The target is a phage tail assembly chaperone-like domain-containing protein from Sphaerotilaceae, possibly just one domain of the full protein. Its site spans several strands, the loops around them and one face of a helix. The binder is a nanobody (VHH), numbered sequentially along its chain rather than by an antibody scheme. All structures and binding outcomes here come from computation, not measurement.

Target sequence: MNKTWLFYDAVSGVFRPGSMSLPDEQTVADNTPPGHVATDMDADPWTQRMDVATGLLVPYQRPAVLQVLDAPTARAKRDELLAACDWVVTRAYERGQPVPADWATYRQALRDWPSQPGWPDAPLPSPPPAP

Starting nanobody: QVQLQESGGGLVQAGGSLRLSCAASGRTDSLPAMGWFRQAPGKEREFVTAISWIGGITNYADSVKGRFTISRDNAKNTAYLQMNSLKPEDTAVYYCAGLRPIYTRSDGPYAYWGQGTQVTVSS

Structure prediction before any mutation:
């Protein structure tokens, strides 16, 4: 008899949006994404997360952009955000100055976003204040 | 079966630093994350920080952000907690904990616990 399984990030407690119907614990282990915990608790991945400190479900409001992104759409959004701050790099170059450190960090975080565990559901990097 | 062993606790003056270690042994290949909890006298055990065993994702309690850093050495199956800018309120027994890979609610979310190491921060 299959049970329904959900998977949450072991550190953030954020659920992947989807479930699996699996017959036994070995199959659950084989299908658990790296860095995730499998649970048979009855949870709503869009409105709840696991509080990994207590093991209790708590309210969670998924960022709207994460709720609608698939991998191609998330990559396009990342490219758009990089393009939107290309002027920071161009201005620094024209002035003979290094790129401001906070912007360099932000741009690197955008480039690294697709490598984050749980992507494209991983949190979108936030820009620094305008220079 | 996973065993956890903490080390590195001690007495330190406020503003000082300590580094705790948590060595994991046994069947560690399925451990999704390790973390640290602490318990001060007369208080409930509280979450401090955790790190995923794969990917290096971290989570910190607000009370320690910017002061504490968790890291791991997968070759040694060891997690480290670097504690900087220590305050007297950080005084507690610090416990290493390991998350279970399958959580069914009938068991707590952490399957494995160390014995604890005392950290004392004097004024």
């Amino acid at each position: 008899m299959n049970k329904t399984w959900l998977f949450y990030d072991a550190v953030s407690g954020v659920f992947r949006p989807g479930s699996m119907s699996l017959p036994d614990e070995q199959t659950v282990a084989d299908n658990t994404p790296p860095g995730h915990v499998a649970t048979d608790m009855d949870a709503d991945p869009w409105t709840q997360r696991m509080d990994v400190a207590t093991g209790l479900l708590v309210p969670y409001q998924r960022p709207a952009v994460l709720q609608v992104l698939d991998a191609p759409t998330a990559r396009a959004k990342r490219d758009e955000l990089l393009a939107a701050c290309d002027w920071v790099v161009t201005r620094a170059y024209e002035r003979g100055q290094p790129v401001p450190a906070d912007w360099a960090t932000y741009r690197q975080a955008l480039r690294d976003w697709p490598s984050q565990p749980g992507w494209p559901d991983a949190p979108l990097p936030s820009p620094p204040p305008a220079p | 079966q996973v065993q956890l062993q903490e080390s590195g606790g001690g007495l330190v003056q406020a503003g000082g630093s300590l580094r705790l270690s948590c060595a994991a042994s046994g069947r560690t290949d399925s451990l999704p994350a390790m973390g640290w909890f602490r318990q001060a006298p007369g208080k409930e055990r509280e979450f401090v920080t955790a790190i995923s065993w794969i990917g290096g994702i971290t989570n910190y309690a607000d009370s320690v952000k910017g002061r504490f850093t968790i890291s791991r050495d997968n070759a040694k199956n060891t997690a480290y907690l670097q504690m900087n800018s220590l305050k007297p309120e950080d005084t507690a027994v610090y416990y290493c904990a390991g998350l279970r890979p399958i959580y069914t609610r009938s068991d707590g979310p952490y399957a494995y616990w160390g014995q604890g190491t005392q950290v004392t921060v004097s004024s």

At the outset, the nanobody's CDR3 runs along the target strand containing Ala38 and Thr39, while CDR1 and CDR2 lie near the target's Ala10 and Val11. Each design is made from, and compared with, the best design so far.

Q: What does P101E/Y110F, in CDR3, do to the starting nanobody?

A: It is predicted to be deleterious and is dropped. Pro101 made a backbone hydrogen bond with the target's Ala38, and Tyr110 hydrogen-bonded to the target's Val52 backbone. The variant cannot be placed reliably, so its contacts are unknown. The added charge or the missing tyrosine hydroxyl could be responsible.

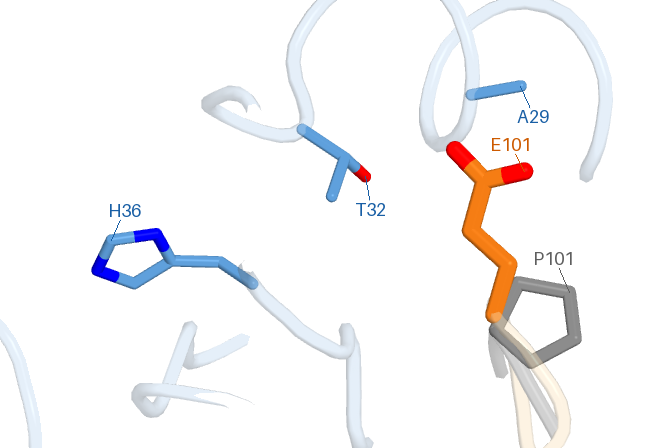
P101E beside the target's Ala29, Thr32 and His36, with the old side chain gray, the new one orange and target residues blue. Here and below, any dashes link polar atoms that lie close in one sampled model; the discussion ignores those that don't recur across predictions.

Q: How does Y103R, also in CDR3, fare?

A: This mutation is predicted to be beneficial and is carried forward. Like tyrosine, arginine hydrogen-bonds to the target's Ala38, Thr39 and Gly55. It gives up packing against the target's Met41 but gains a hydrogen bond to Tyr8, probably thanks to its long reach and multiple donors. Nearby, the binder's Arg105 gains hydrogen bonds with the target's Asp40.

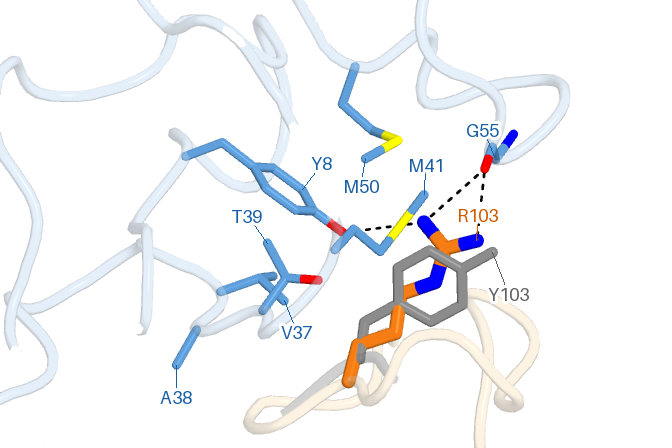
Y103R with the target's Tyr8, Ala38, Thr39, Met41, Met50 and Gly55.

Q: What happens when I57H/P101L changes CDR2 and CDR3 together?

A: The pair is predicted to be beneficial, and both mutations are kept. Leu101 retains the backbone bond to the target's Ala38 and adds packing against Ala29 and Thr32. His57 only grazes the target's Asp9 and Val11, whereas isoleucine rested against Val11. The new hydrophobic contact is a plausible source of the gain, though this design cannot separate the two mutations.

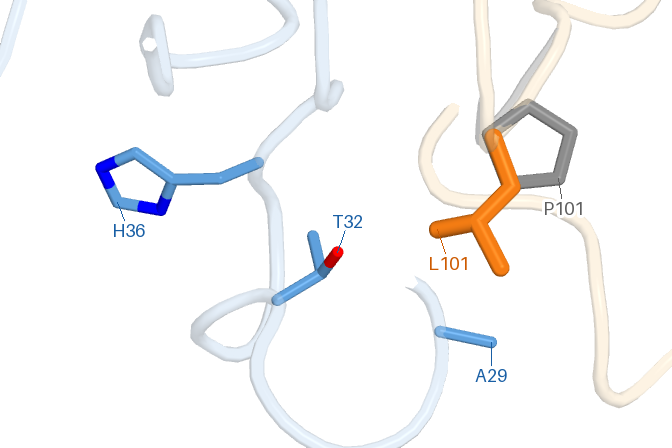
P101L with the target's Ala29, Thr32 and His36.

Q: What is the effect of S52T in CDR2?

A: It is predicted to be neutral and is not adopted. Serine scarcely reached the target's Val11, while threonine, with its extra methyl group, sits against the target's Val11 and Gly35. That added contact brings no clear advantage.

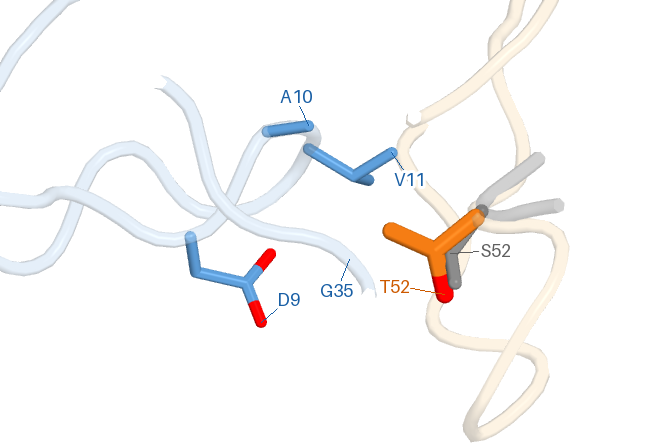
S52T with the target's Asp9, Ala10, Val11 and Gly35.

Q: How does H57Y/Y110V, spanning CDR2 and CDR3, compare?

A: This design is predicted to be strongly deleterious and is discarded. His57 lay lightly against the target's Asp9 and Val11, and Tyr110 bonded to the target's Val52 backbone. No dependable complex emerges for the variant. Valine cannot supply that side-chain hydrogen bond, but the larger ring at 57 may also contribute.

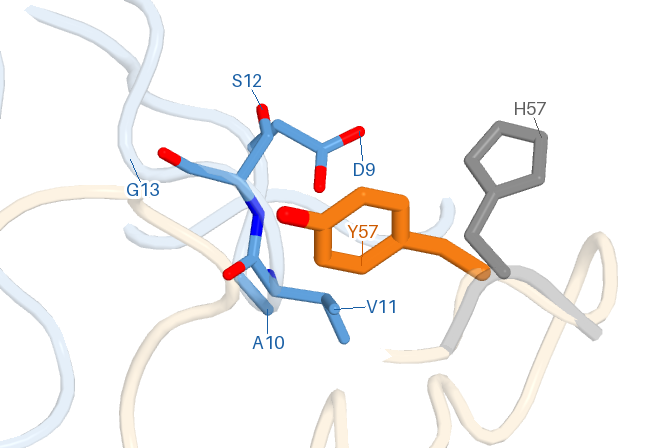
H57Y laid onto the earlier design's pose, near the target's Asp9, Ala10, Val11, Ser12 and Gly13.

Q: What about two asparagines in CDR3, I102N/T104N?

A: They are predicted to be strongly deleterious, and neither is kept. Ile102 nestled among the target's Trp5, Glu25, Val28 and Ala29, while Thr104 only brushed Trp5 and Asp40. The variant's placement is uncertain. A polar amide probably suits the largely hydrophobic surroundings of position 102 poorly, although its effect is not isolated.

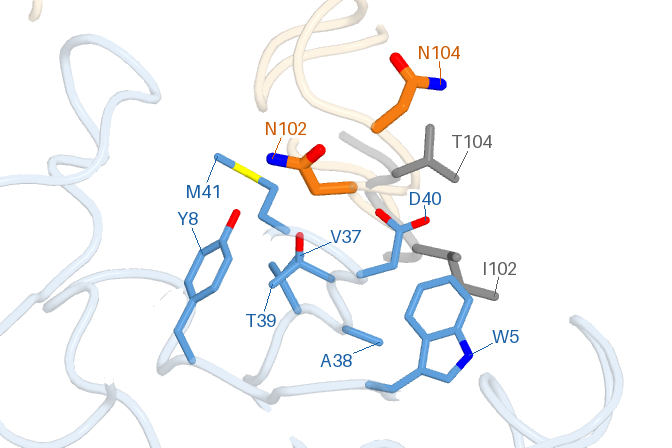
I102N/T104N laid onto the earlier design's pose, with the target's Trp5, Tyr8 and Val37 through Met41.

Q: What does T104K do in CDR3?

A: The change is predicted to be neutral, so threonine stays. Lysine replaces marginal contacts with the target's Trp5 and Asp40 by packing and a salt bridge with Glu25. The cost of desolvating the charges and ordering a flexible side chain may cancel the benefit.

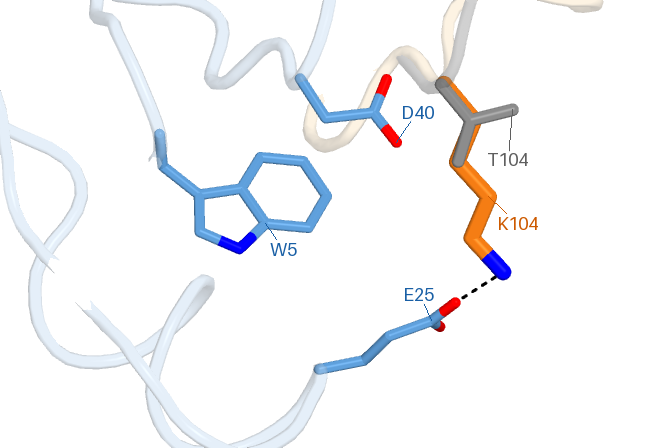
T104K with the target's Trp5, Glu25 and Asp40.

Q: How does the CDR3 pair R100N/R105H turn out?

A: It is predicted to be strongly deleterious and is set aside. Position 100 just skims the target's Val37 either way. His105 still contacts the target's Asp40 and Met41, but lacks arginine's salt bridge to Asp40 and its side-chain bond to that residue's backbone. These losses may explain the result, though Arg100 could also matter to the loop's shape.

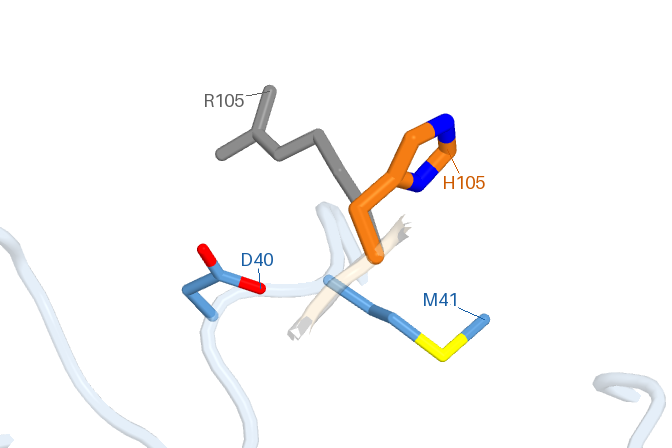
R105H with the target's Asp40 and Met41.

Q: What follows from T58M in CDR2 together with I102S in CDR3?

A: The combination is predicted to be strongly deleterious and goes no further. Thr58 hardly contacted the target's Val11, whereas Ile102 lay against its Trp5 and helix. The new complex is too uncertain to read. Small, polar serine would probably leave that hydrophobic patch unfilled, but a contribution from methionine cannot be excluded.

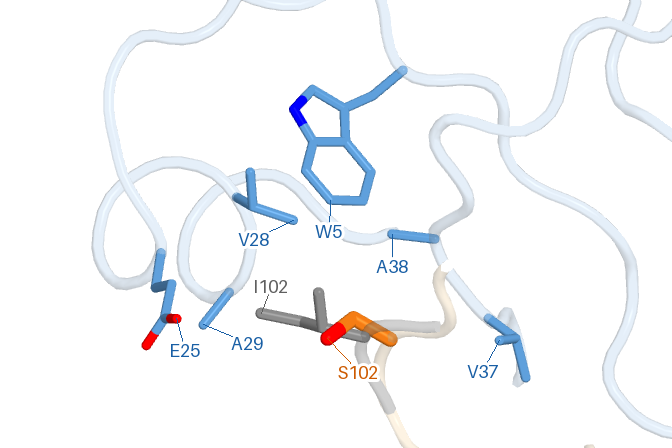
I102S with the target's Trp5, Glu25, Val28, Ala29, Val37 and Ala38.

Q: How does R103K, an exchange of positive residues in CDR3, perform?

A: Lysine is predicted to be deleterious, so arginine remains. It preserves the bonds to the target's Ala38, Thr39 and Gly55 and picks up Met41, but loses the bond to Tyr8. The binder's Arg105 also loses hydrogen bonds with the target's Asp40. This largely reverses the contact changes of Y103R, suggesting that the guanidinium group matters beyond its charge.

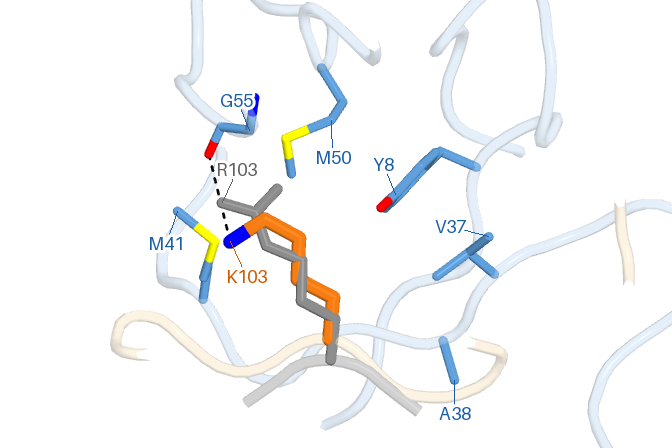
R103K with the target's Tyr8, Val37, Ala38, Met41, Met50 and Gly55.

Q: What is the outcome of S52T/W53L in CDR2?

A: Together they are predicted to be beneficial, giving a new best design so far. Thr52 again meets the target's Val11, and neither tryptophan nor leucine at 53 makes a lasting target contact. The binder's Asn59 trades a bond to the Val11 backbone for packing against the target's Val52. Since S52T alone was neutral, W53L appears to contribute, alone or with threonine, but the contacts do not show how.

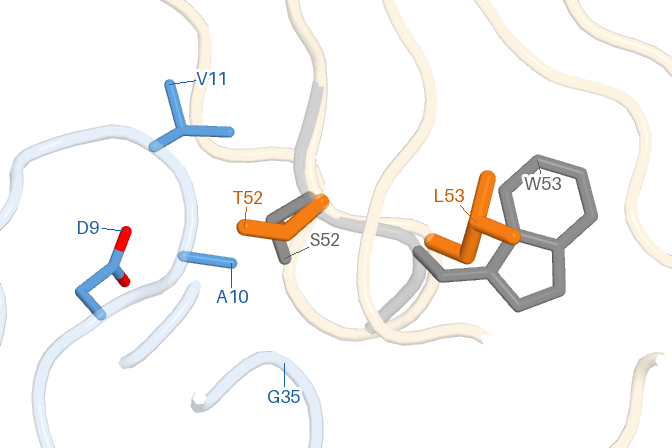
S52T/W53L with the old binder laid onto the new pose, near the target's Asp9, Ala10, Val11 and Gly35.

Q: What does L101V do in CDR3?

A: Valine is predicted to be strongly deleterious, and leucine is retained. The contacts with the target's Ala38 and Thr32 survive, but the shorter side chain no longer reaches Ala29. The binder's Arg103 also loses its bond to the target's Tyr8. Leucine's length seems to help seat the loop against the helix.

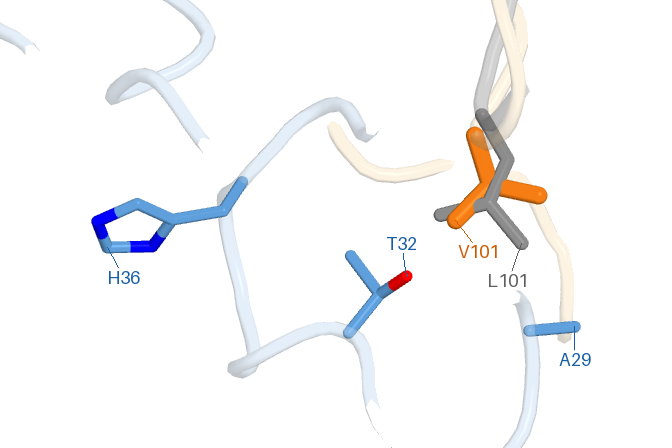
L101V with the target's Ala29, Thr32 and His36.

Q: How does T58I/Y110L, in CDR2 and CDR3, fare?

A: This pair is predicted to be strongly deleterious and is dropped. Position 58 remains at the fringe of the target's Val11. Leu110 cannot make tyrosine's hydrogen bond to the target's Val52 and only grazes it, and the bond from Arg103 to the target's Tyr8 disappears too. All three replacements of Tyr110 remove its hydroxyl and fare poorly, though each comes with a second mutation.

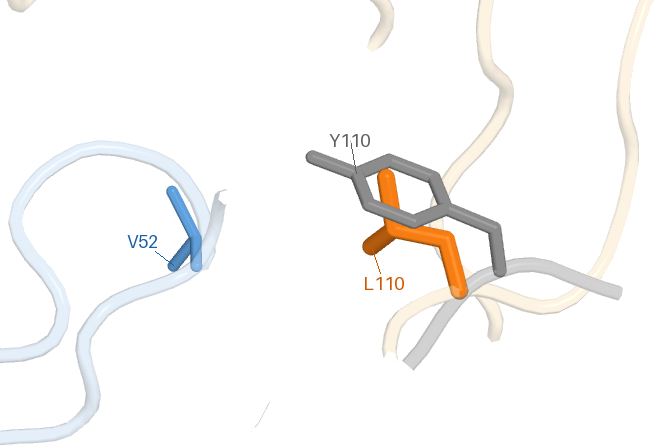
Y110L with the target's Val52.

Q: What happens with T104D/R105K in CDR3?

A: The design is predicted to be deleterious and is not kept. Lys105 lies against the target's Asp40 and Met41 but, despite its charge, loses arginine's salt bridge and side-chain hydrogen bond. Asp104 makes only slight contact with the target's Asp40, placing like charges close together. Either change could account for the decline.

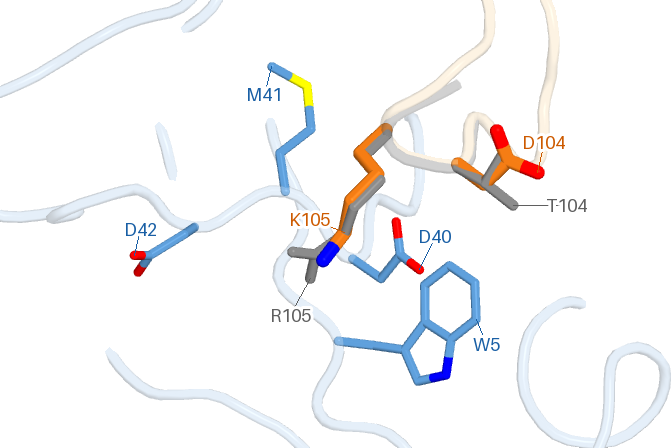
T104D/R105K with the target's Trp5, Asp40, Met41 and Asp42.

Q: What is the effect of A50L in CDR2?

A: It is predicted to be deleterious, so alanine stays. Leucine keeps alanine's contact with the target's Val11 and adds the target's Val52. However, the binder's Pro32 comes away from the target's Ala10, and His57 loses a hydrogen bond it has by now formed with the target's Asp9. The extra bulk probably displaces neighboring loops.

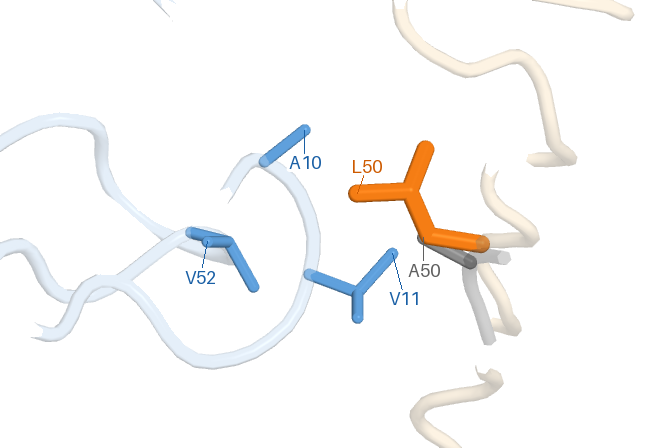
A50L with the target's Ala10, Val11 and Val52.

Q: How does I51F in CDR2 combine with L101N in CDR3?

A: The result is predicted to be strongly deleterious, and both are discarded. Position 51 has little contact with the target's Val11 before or after. Asn101 holds the backbone bond to the target's Ala38 but loses the packing against Ala29 and Thr32, and Arg103 loses its bond to the target's Tyr8. This echoes L101V, although phenylalanine might also disturb the nanobody's fold.

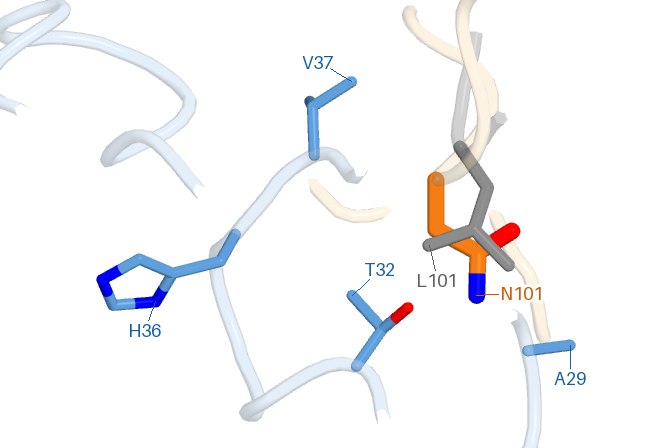
L101N with the target's Ala29, Thr32, His36 and Val37.

Q: What about G55Q in CDR2 with I102L in CDR3?

A: These mutations are predicted to be strongly deleterious and are left behind. Where glycine had no stable contact, Gln55 hydrogen-bonds to the backbone of the target's Pro34 and Gly35. Leu102 stays against the target's Glu25, Val28 and Ala29 but loses Trp5. Isoleucine's branching may fit better, or the CDR2 turn may need glycine's flexibility.

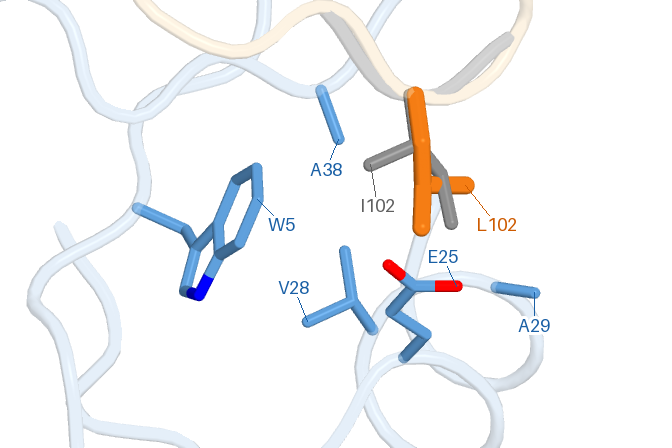
I102L with the target's Trp5, Glu25, Val28, Ala29 and Ala38.

Q: What does A50F do in CDR2?

A: Phenylalanine is predicted to be strongly deleterious and is not adopted. It loses alanine's contact with the target's Val11 and merely brushes Ala10. The binder's Pro32 separates from the target's Ala10 and Gly35, and His57 loses its bond to the target's Asp9. Together with A50L, this suggests little spare room at position 50.

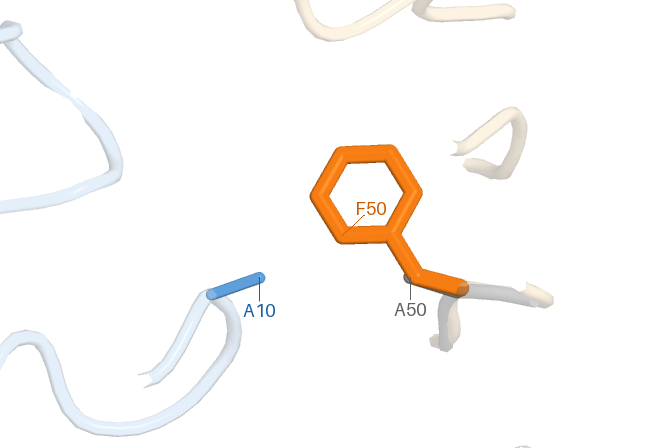
A50F with the old binder laid onto the new pose, beside the target's Ala10.

The best design overall carries S52T/W53L/I57H/P101L/Y103R. It has a confidently modelled interface and is predicted to be far better than the starting nanobody.

Final nanobody: QVQLQESGGGLVQAGGSLRLSCAASGRTDSLPAMGWFRQAPGKEREFVTAITLIGGHTNYADSVKGRFTISRDNAKNTAYLQMNSLKPEDTAVYYCAGLRLIRTRSDGPYAYWGQGTQVTVSS

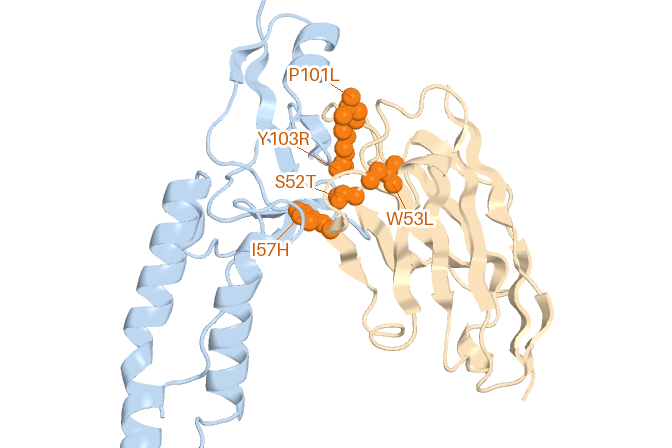
The whole final complex, with the target pale blue, the binder pale orange and side chains that differ from the start as orange spheres.

For this target, the predictions favor a CDR3 that pairs its backbone with the target's Ala38 and Thr39 and anchors itself with closely fitting side chains. Position 101 does best as leucine, long enough to reach the target's Ala29 and Thr32, and 102 as isoleucine, between the target's Trp5 and helix. Arginine is preferred at 103 for bonding to the target's Tyr8 and Gly55. Paired mutations also point to keeping Arg105 for the target's Asp40 and Tyr110 for its Val52 backbone.

In CDR2, the predictions favor a small alanine at 50 against the target's Val11, accompanied by Thr52, Leu53 and a His57 that bonds to the target's Asp9. They argue against bulk at 50, shorter or polar residues at 101 and 102, and treating lysine as equivalent to arginine. Extra contacts, such as a salt bridge from position 104, do not necessarily improve predicted binding.